Biochemist: A glutamate on one of the target's strands sits within reach of arginines from our helical minibinder. The target is a PhiE125 gp8 family phage protein from Novosphingobium.

Target: MGLTLIAASAAAPVDLEEVKRWCKIEVDDDDAIVEMLIAAASELVQNFIGKAITEQLWLITLPAFADTVELEPGPVVEVTAVRYLDEDRIEQILDPAIYIEDTISAPARLVRDPDQSWPATASPTVPNVVSIEFTTGPEEADPRVKAAIMATVAQWYDNRIPGALPAGVTAMLQPMRRMVL

Starting binder: RRAEEIRQYAERIRRFLERLERRSRKELRNGASPAVAREMEENLAKVRARLEDQLAFLRRAER

Predicted structure:
């Protein structure tokens, strides 16, 4: 099973000027450094939560169809395509009627309709026979995520050493973390 | 063939593309660096290619 980010906005979840105001940075000299710290902090926050903090397009690849596939990272918005290699190794788009999107559960799942059958595919020894493309994450970052990023950047900037997320930040983010049930 | 359902999936990726395009225009107005601008355009190109693939499949399904 493979998991690949196809696309996301390159825009940071927080504005550079808002971060500079929070950090009380009054000069432009460090703008490139601050942008880099924002990117690093954003990645750490996203990894800690285990969910997409902004909207993203992801691809899951599998050697064969499975009757249930968990879609992560969440929160999943919608499936945009399911593709597969047929017996002749030609790429096809799966008829969406064959599956059900369960985006209510956490994690979201793609499930075969019990009244349907998966089409025949290339041998599972061929890599990446099945692929599921989906969108996930909110259009705008949650205010708690924005605050966490700004607080983290402020600490790193003041100390001139990037590090782990501050303990106060992780405590604030704990309720948002992905849970395995 | 279920051309209508395939059309709905193409619409999903098209809406995602439109949202990314709006965000990219906002960031360019806000002075995005050349590196950020390049990354934004690369991401848009990837999504556009995915939309084109869906539209090609839709045209075949409607025959």
């Amino acid at each position: 099973m493979g998991l690949t980010l196809i696309a996301a906005s390159a825009a940071a979840p927080v504005d550079l000027e808002e971060v500079k105001r929070w950090c009380k940075i009054e000069v432009d000299d460090d703008d490139a450094i601050v942008e880099m710290l924002i990117a690093a902090a954003s990645e750490l926050v996203q990894n800690f939560i285990g969910k997409a903090i902004t909207e993203q397009l992801w691809l899951i690849t599998l050697p064969a169809f499975a009757d249930t596939v968990e879609l992560e990272p969440g929160p999943v918005v919608e499936v945009t395509a399911v593709r597969y290699l047929d017996e002749d190794r030609i790429e096809q788009i799966l008829d969406p009627a064959i599956y059900i999107e369960d985006t209510i559960s956490a994690p979201a799942r793609l499930v075969r309709d019990p009244d349907q059958s998966w089409p025949a595919t290339a041998s599972p020894t061929v890599p990446n026979v099945v692929s599921i493309e989906f969108t996930t994450g909110p259009e705008e970052a949650d205010p708690r995520v924005k605050a966490a990023i700004m607080a983290t950047v402020a600490q790193w900037y003041d100390n001139r050493i990037p590090g782990a997320l501050p303990a106060g930040v992780t405590a604030m983010l704990q309720p948002m973390r992905r849970m395995v049930l | 063939r279920r051309a209508e359902e395939i059309r709905q999936y193409a619409e999903r990726i098209r809406r995602f593309l439109e949202r990314l395009e709006r965000r990219s225009r906002k960031e360019l107005r806000n002075g995005a660096s050349p590196a950020v601008a390049r990354e934004m355009e690369e991401n848009l190109a990837k999504v556009r290619a995915r939309l084109e693939d869906q539209l090609a499949f839709l045209r075949r399904a409607e025959r």

Structural biologist: That is the target's E78. Every structure and binding outcome we discuss is computed, not measured.

Biochemist: The first step is Y9L with N30G. Binder Y9 lies against target V79, T80 and P96 and hydrogen-bonds to Y99 and E101; N30 has no steady partner. Does the variant bind more tightly?

Structural biologist: Yes, it is predicted to, and it becomes the working design. L9 keeps T80 and P96, while G30 grazes L16 and E17. The tyrosine's hydrogen bonds seem dispensable, though either mutation could explain the gain.

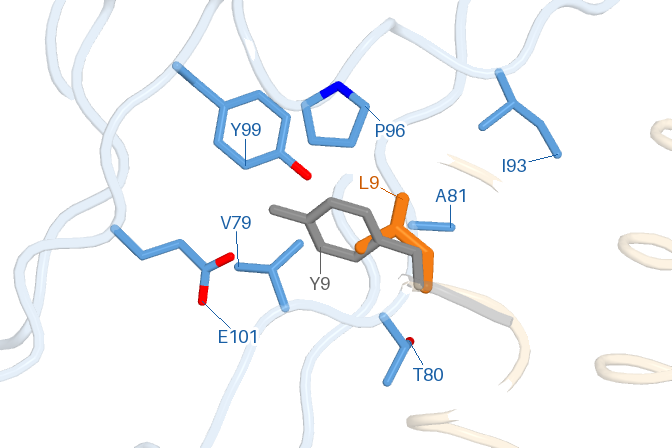
Y9L near target T80, P96 and Y99, with the old side chain gray, the new one orange and target residues blue. These views use one predicted model apiece and draw its polar contacts as dashes; only those that persist from model to model count as bonds in the text.

Biochemist: Take A32Q and R50L. Binder A32 skims target E35; R50 touches I6 and pairs with E133, near the like-charged R83. Does binding rise?

Structural biologist: No, predicted binding falls sharply, with no reliable placement of the binder. Losing the salt bridge may matter, but A32Q could contribute.

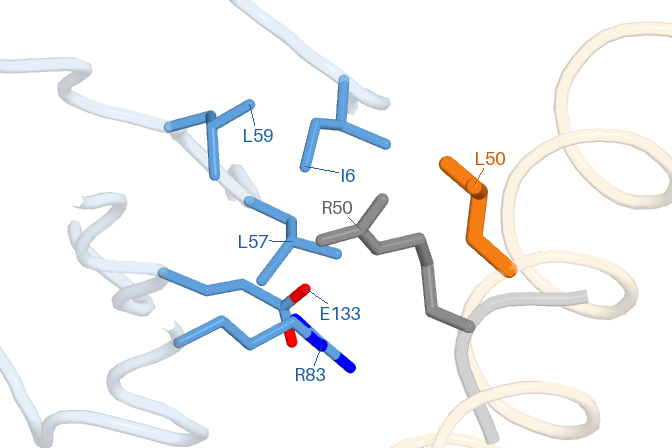
R50L overlaid on the earlier pose, near target I6, R83 and E133.

Biochemist: Suppose we introduce I13L and E27S. Binder I13 meets target L57 and T80; E27 brushes A10, A12, V14 and D15.

Structural biologist: Binding would likely improve, so both carry forward. L13 keeps the same partners, S27 settles against A11, and G30 gains a backbone hydrogen bond to E17. Removing a negative charge near D15 plausibly helps.

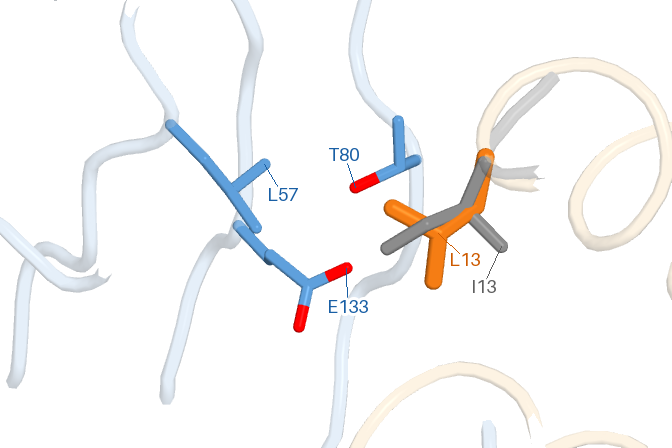
I13L beside target L57, T80 and E133.

Biochemist: Now E5R, S33T, M40I and Q54R. Binder E5 touches target P96, S33 hydrogen-bonds to E35, M40 covers A10 and A11, and Q54 meets I93 and the T80 backbone. Less avid or more?

Structural biologist: More avid, in the prediction, and this becomes the working design. R5 pairs with D95 and R54 with E133, despite nearby R83. T33 adds D31, and I40 keeps both alanines. Matching the target's acidic groups is a likely reason, although no mutation is isolated.

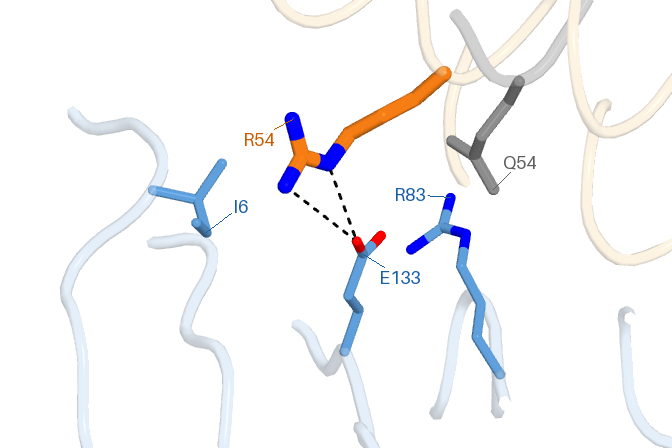
Q54R near target I6, R83 and E133, with the old binder overlaid on the new pose.

Biochemist: Are R29Y and V47I tolerated? Binder R29 hardly reaches target E17, and V47, on the second helix, rests on A7.

Structural biologist: Yes, with predicted affinity unchanged, so the working design stays. Y29 remains peripheral and I47 still meets A7; the extra carbon apparently adds little.

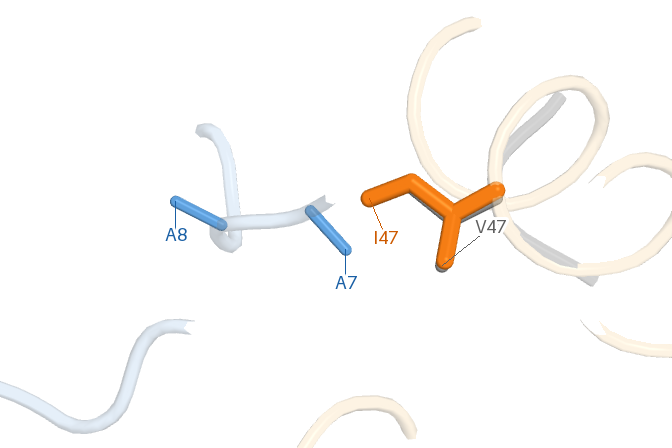
V47I beside target A7 and A8.

Biochemist: Consider R12K and S27F. Binder R12 pairs with target E78 and E101 and hydrogen-bonds to the V79 backbone; S27 touches A11. Is binding tighter?

Structural biologist: No, it is essentially unchanged in the model, and neither is kept. K12 loses the E78 salt bridge but holds E101 and V79, so lysine seems adequate. F27 spreads across A11, A12, V14 and D15 without evident benefit.

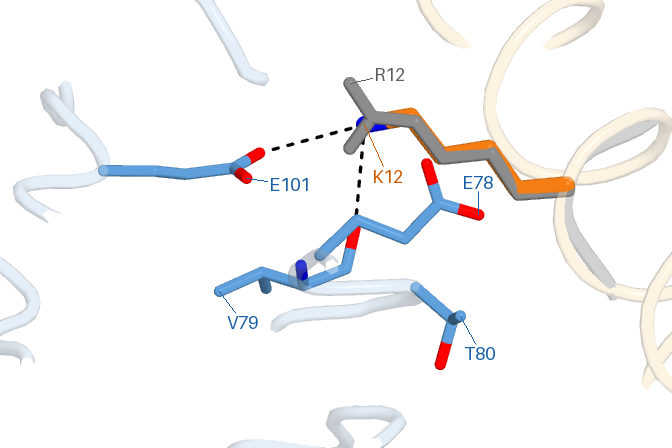
R12K among target E78, V79 and E101.

Biochemist: What about F16P, L20R, R54M and F57P? Binder F16 covers target A7, E55, Q56, L57 and T135; L20 lines A7 through S9; R54 pairs with E133; F57 meets E91 and I93. Does binding rise?

Structural biologist: It is predicted to fall steeply, and no dependable pose emerges. Proline cannot donate a backbone hydrogen bond, so placing one in each helix probably disrupts the fold, besides removing aromatic packing.

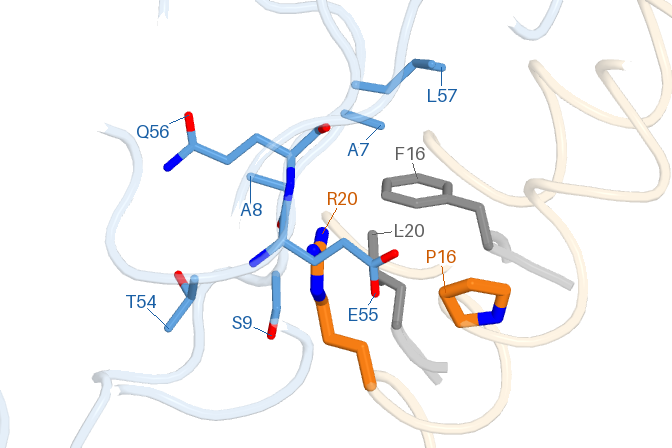
F16P and L20R overlaid on the earlier pose, near target A7, S9, E55 and L57.

Biochemist: Suppose we make G30H and T33P. Binder G30 bonds to target E17 through the backbone, and T33 touches D31 and hydrogen-bonds to E35.

Structural biologist: Probably little change in binding, so we keep the working design. H30 bonds to D15 instead, and P33 lies against L16, D31 and E35. Proline likely fits here because this is the binder's loop.

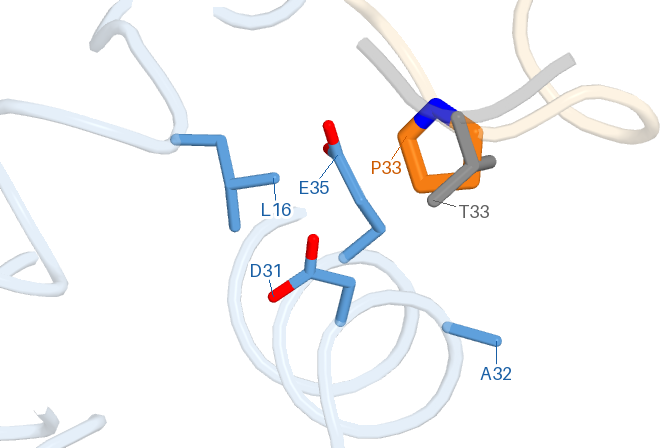
T33P near target L16, D31 and E35.

Biochemist: Next come R12I, R19L, L20A and V36A. Binder R12 pairs with target E78 and E101, R19 pairs with E55, L20 lines A7 through S9, and V36 touches E35. Less avid or more?

Structural biologist: Far less avid, by prediction, with no trustworthy pose. Stripping positive charges from an acidic face while shrinking nonpolar side chains could explain it, but the effects are inseparable.

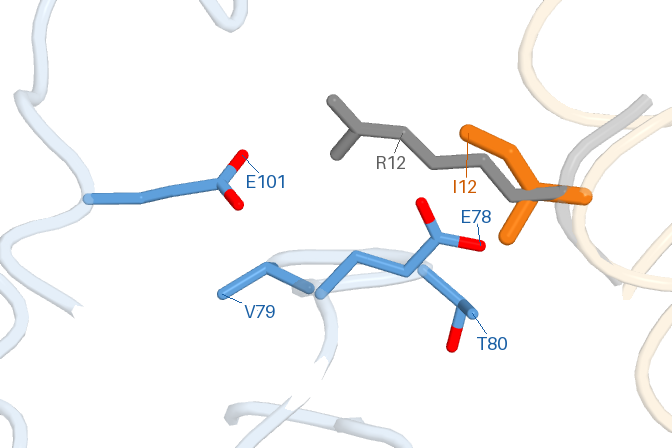
R12I overlaid on the earlier pose, near target E78, V79 and E101.

Biochemist: Are A3D and L13Y tolerated? Binder A3 has no steady contact, and L13 now only grazes target L57 and T80.

Structural biologist: Yes, computed affinity holds level, and neither is adopted. D3 stays uninvolved. Y13 packs against L57, T80 and A81 and hydrogen-bonds to T80 and E133, but R54 loses packing on I6 and E133, perhaps offsetting that.

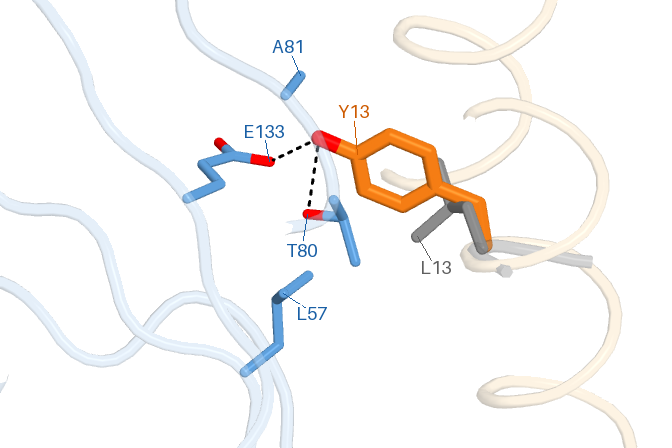
L13Y among target L57, T80, A81 and E133.

Biochemist: With V36R and A61F, is binding tighter? Binder V36 rests on target E35, and A61 on I93.

Structural biologist: No, predicted binding is much the same, so the working design stands. R36 adds a hydrogen bond to the A10 backbone and F61 reaches Q92. Such contacts at the interface's edges may be too exposed to count for much.

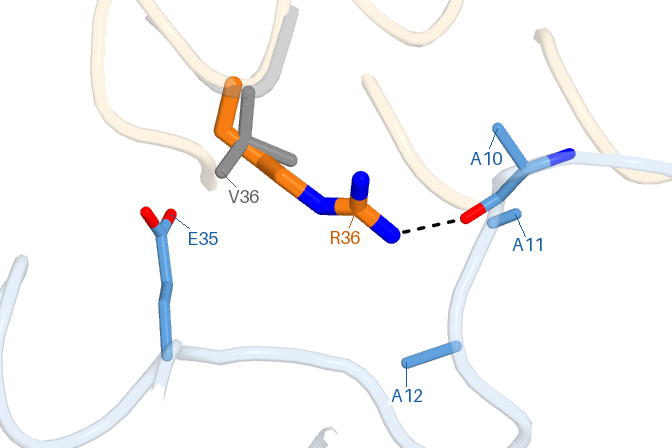
V36R near target A10 and E35.

Biochemist: Take L9H with L20R. Binder L9 sits on target T80 and P96, and L20 on A7 through S9. Does binding rise?

Structural biologist: No, it drops heavily in the prediction. H9 hydrogen-bonds to Y99 and E101, as tyrosine did, and R20 to the A8 backbone, while F16 loses A7. Those bonds may not repay the cost of drawing polar groups out of water.

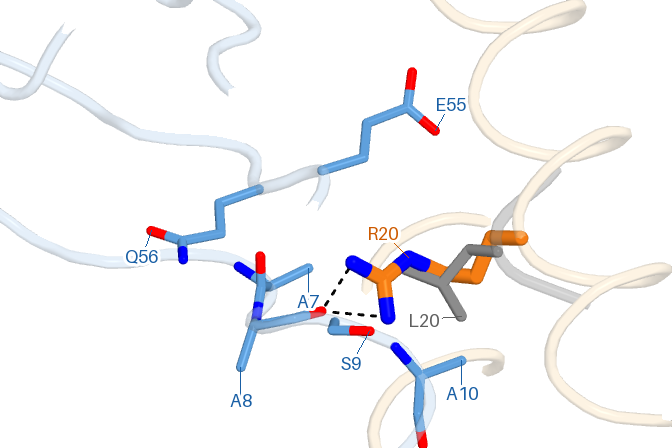
L20R beside target A7, A8, S9 and A10.

Biochemist: Suppose we introduce L9P, N43H, K46R and L58I. Binder L9 meets target T80 and P96, N43 bonds to the A8 backbone, K46 has no steady partner, and L58 touches I93.

Structural biologist: Binding would probably weaken. H43 and I58 preserve those contacts, and R46 remains free. P9 shifts to A81 and R5 loses its D95 salt bridge, suggesting that proline distorts the first helix.

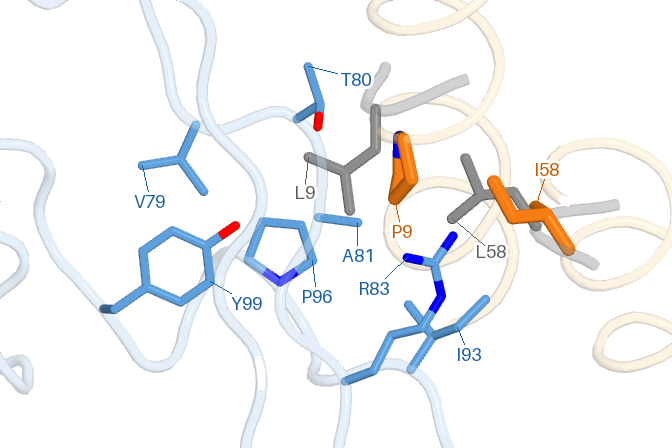
L9P and L58I near target T80, A81, I93 and P96.

Biochemist: Now R12K, S24A, V36T and N43H. Binder R12 pairs with target E78 and E101, S24 hydrogen-bonds to S9, V36 touches E35, and N43 bonds to the A8 backbone. Less avid or more?

Structural biologist: Equally avid, as modelled, so nothing carries forward. K12 again holds E101 and V79. A24 gives up its hydrogen bond, T36 gains one to E35, and H43 retains A8. That makes N43H a less likely culprit in the previous step.

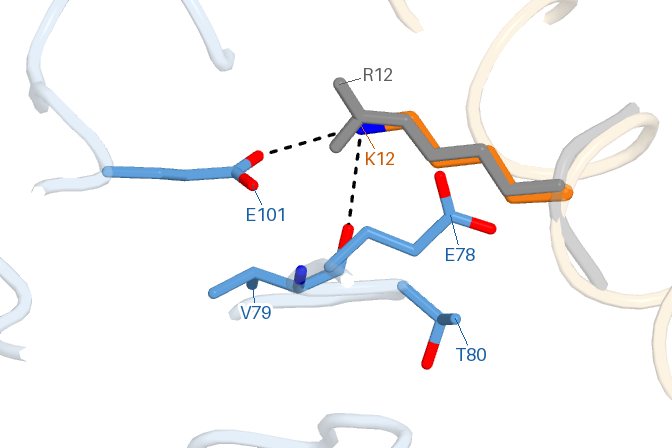
R12K beside target E78, T80 and E101.

Biochemist: Are L13D, F16I, R54K and L58Y tolerated? Binder L13 skims target L57 and T80, F16 spans the patch around L57, R54 pairs with E133, and L58 meets I93.

Structural biologist: No, much of the predicted affinity is lost. K54 keeps the salt bridge and Y58 adds a bond to the T80 backbone, but I16 retains only T135 and D13 scarcely reaches T80. Lost aromatic coverage and a carboxylate facing an acidic target are both plausible causes.

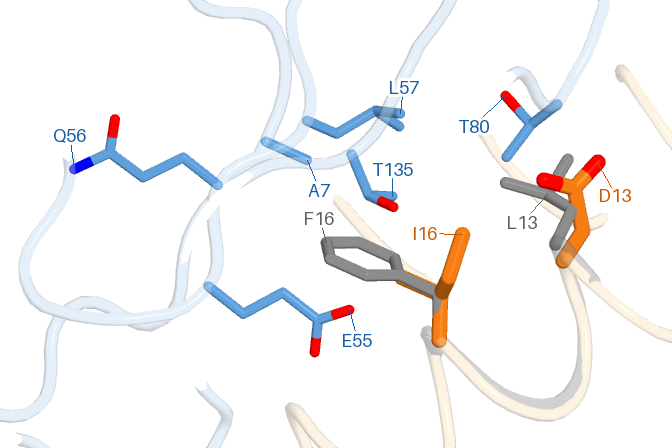
F16I and L13D near target E55, L57, T80 and T135.

Biochemist: Does the R12P and S27T variant bind more tightly? Binder R12 engages target E78, V79 and E101, and S27 touches A11.

Structural biologist: No, predicted binding is weaker. T27 keeps A11, whereas P12 touches E78 and T80 without arginine's salt bridges or hydrogen bond. Lost charge and helix strain could both contribute.

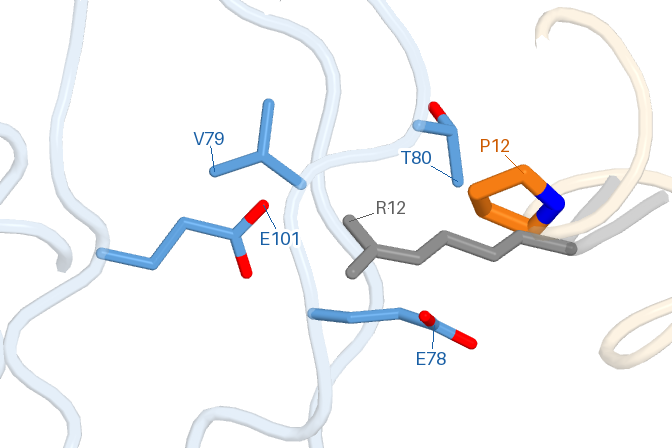
R12P near target E78, T80 and E101.

Biochemist: Consider R2K, R29K, R54F and F57H. Binder R2 touches target D95, R29 grazes E17, R54 pairs with E133, and F57 meets E91 and I93. Does binding rise?

Structural biologist: No, computed binding falls. K2 keeps D95, K29 loses contact, and H57 retains only I93. F54 turns to A81 and I93, leaving R50 to pair with E133. Lost charge at position 54 may matter, though F16 and L20 also slip off A7.

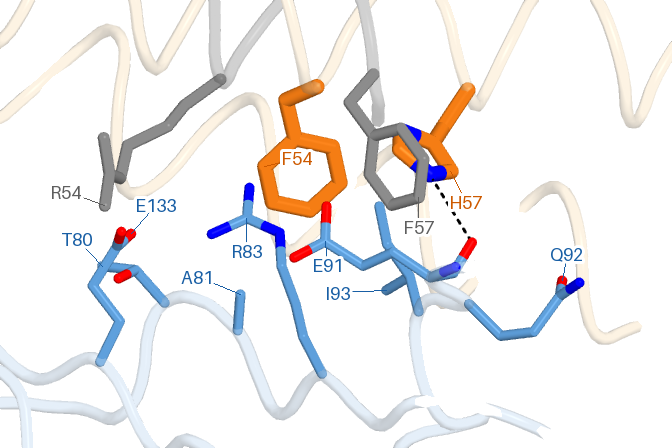
R54F and F57H near target A81, E91, I93 and E133.

Biochemist: Which design is best overall, and what does this target want?

Structural biologist: The working design from step four, carrying E5R, Y9L, I13L, E27S, N30G, S33T, M40I and Q54R. It is predicted to bind far better than the start, with a confidently modelled interface.

Final binder: RRAERIRQLAERLRRFLERLERRSRKSLRGGATPAVAREIEENLAKVRARLEDRLAFLRRAER

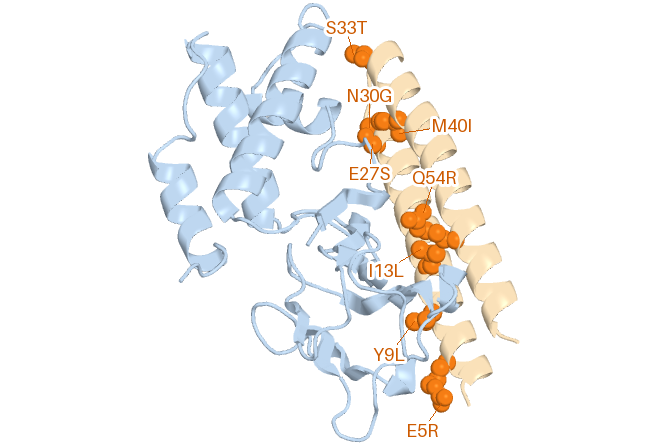
The final complex, with the target pale blue, the binder pale orange and side chains that differ from the start as orange spheres.

Structural biologist: The predictions favor a nonpolar core: binder L9 on target T80 and P96, aromatic F16 over L57 and its neighbors, L20 along A7 through S9, and F57 on I93. Around it they favor positive charge: R5 for D95, arginine or lysine at 12 for E101, R19 for E55, and R50 and R54 near I6 and E133. Binder positions 27, 30, 33, 36 and 61 accept varied side chains, with no clear gain from extra bulk.

Since the mutations come in groups, these assignments are inferences. The predictions argue against proline within the helices, polar or charged replacements at 9, 13 and 20, shrinking F16, and removing the positive charges that face the target's acidic residues.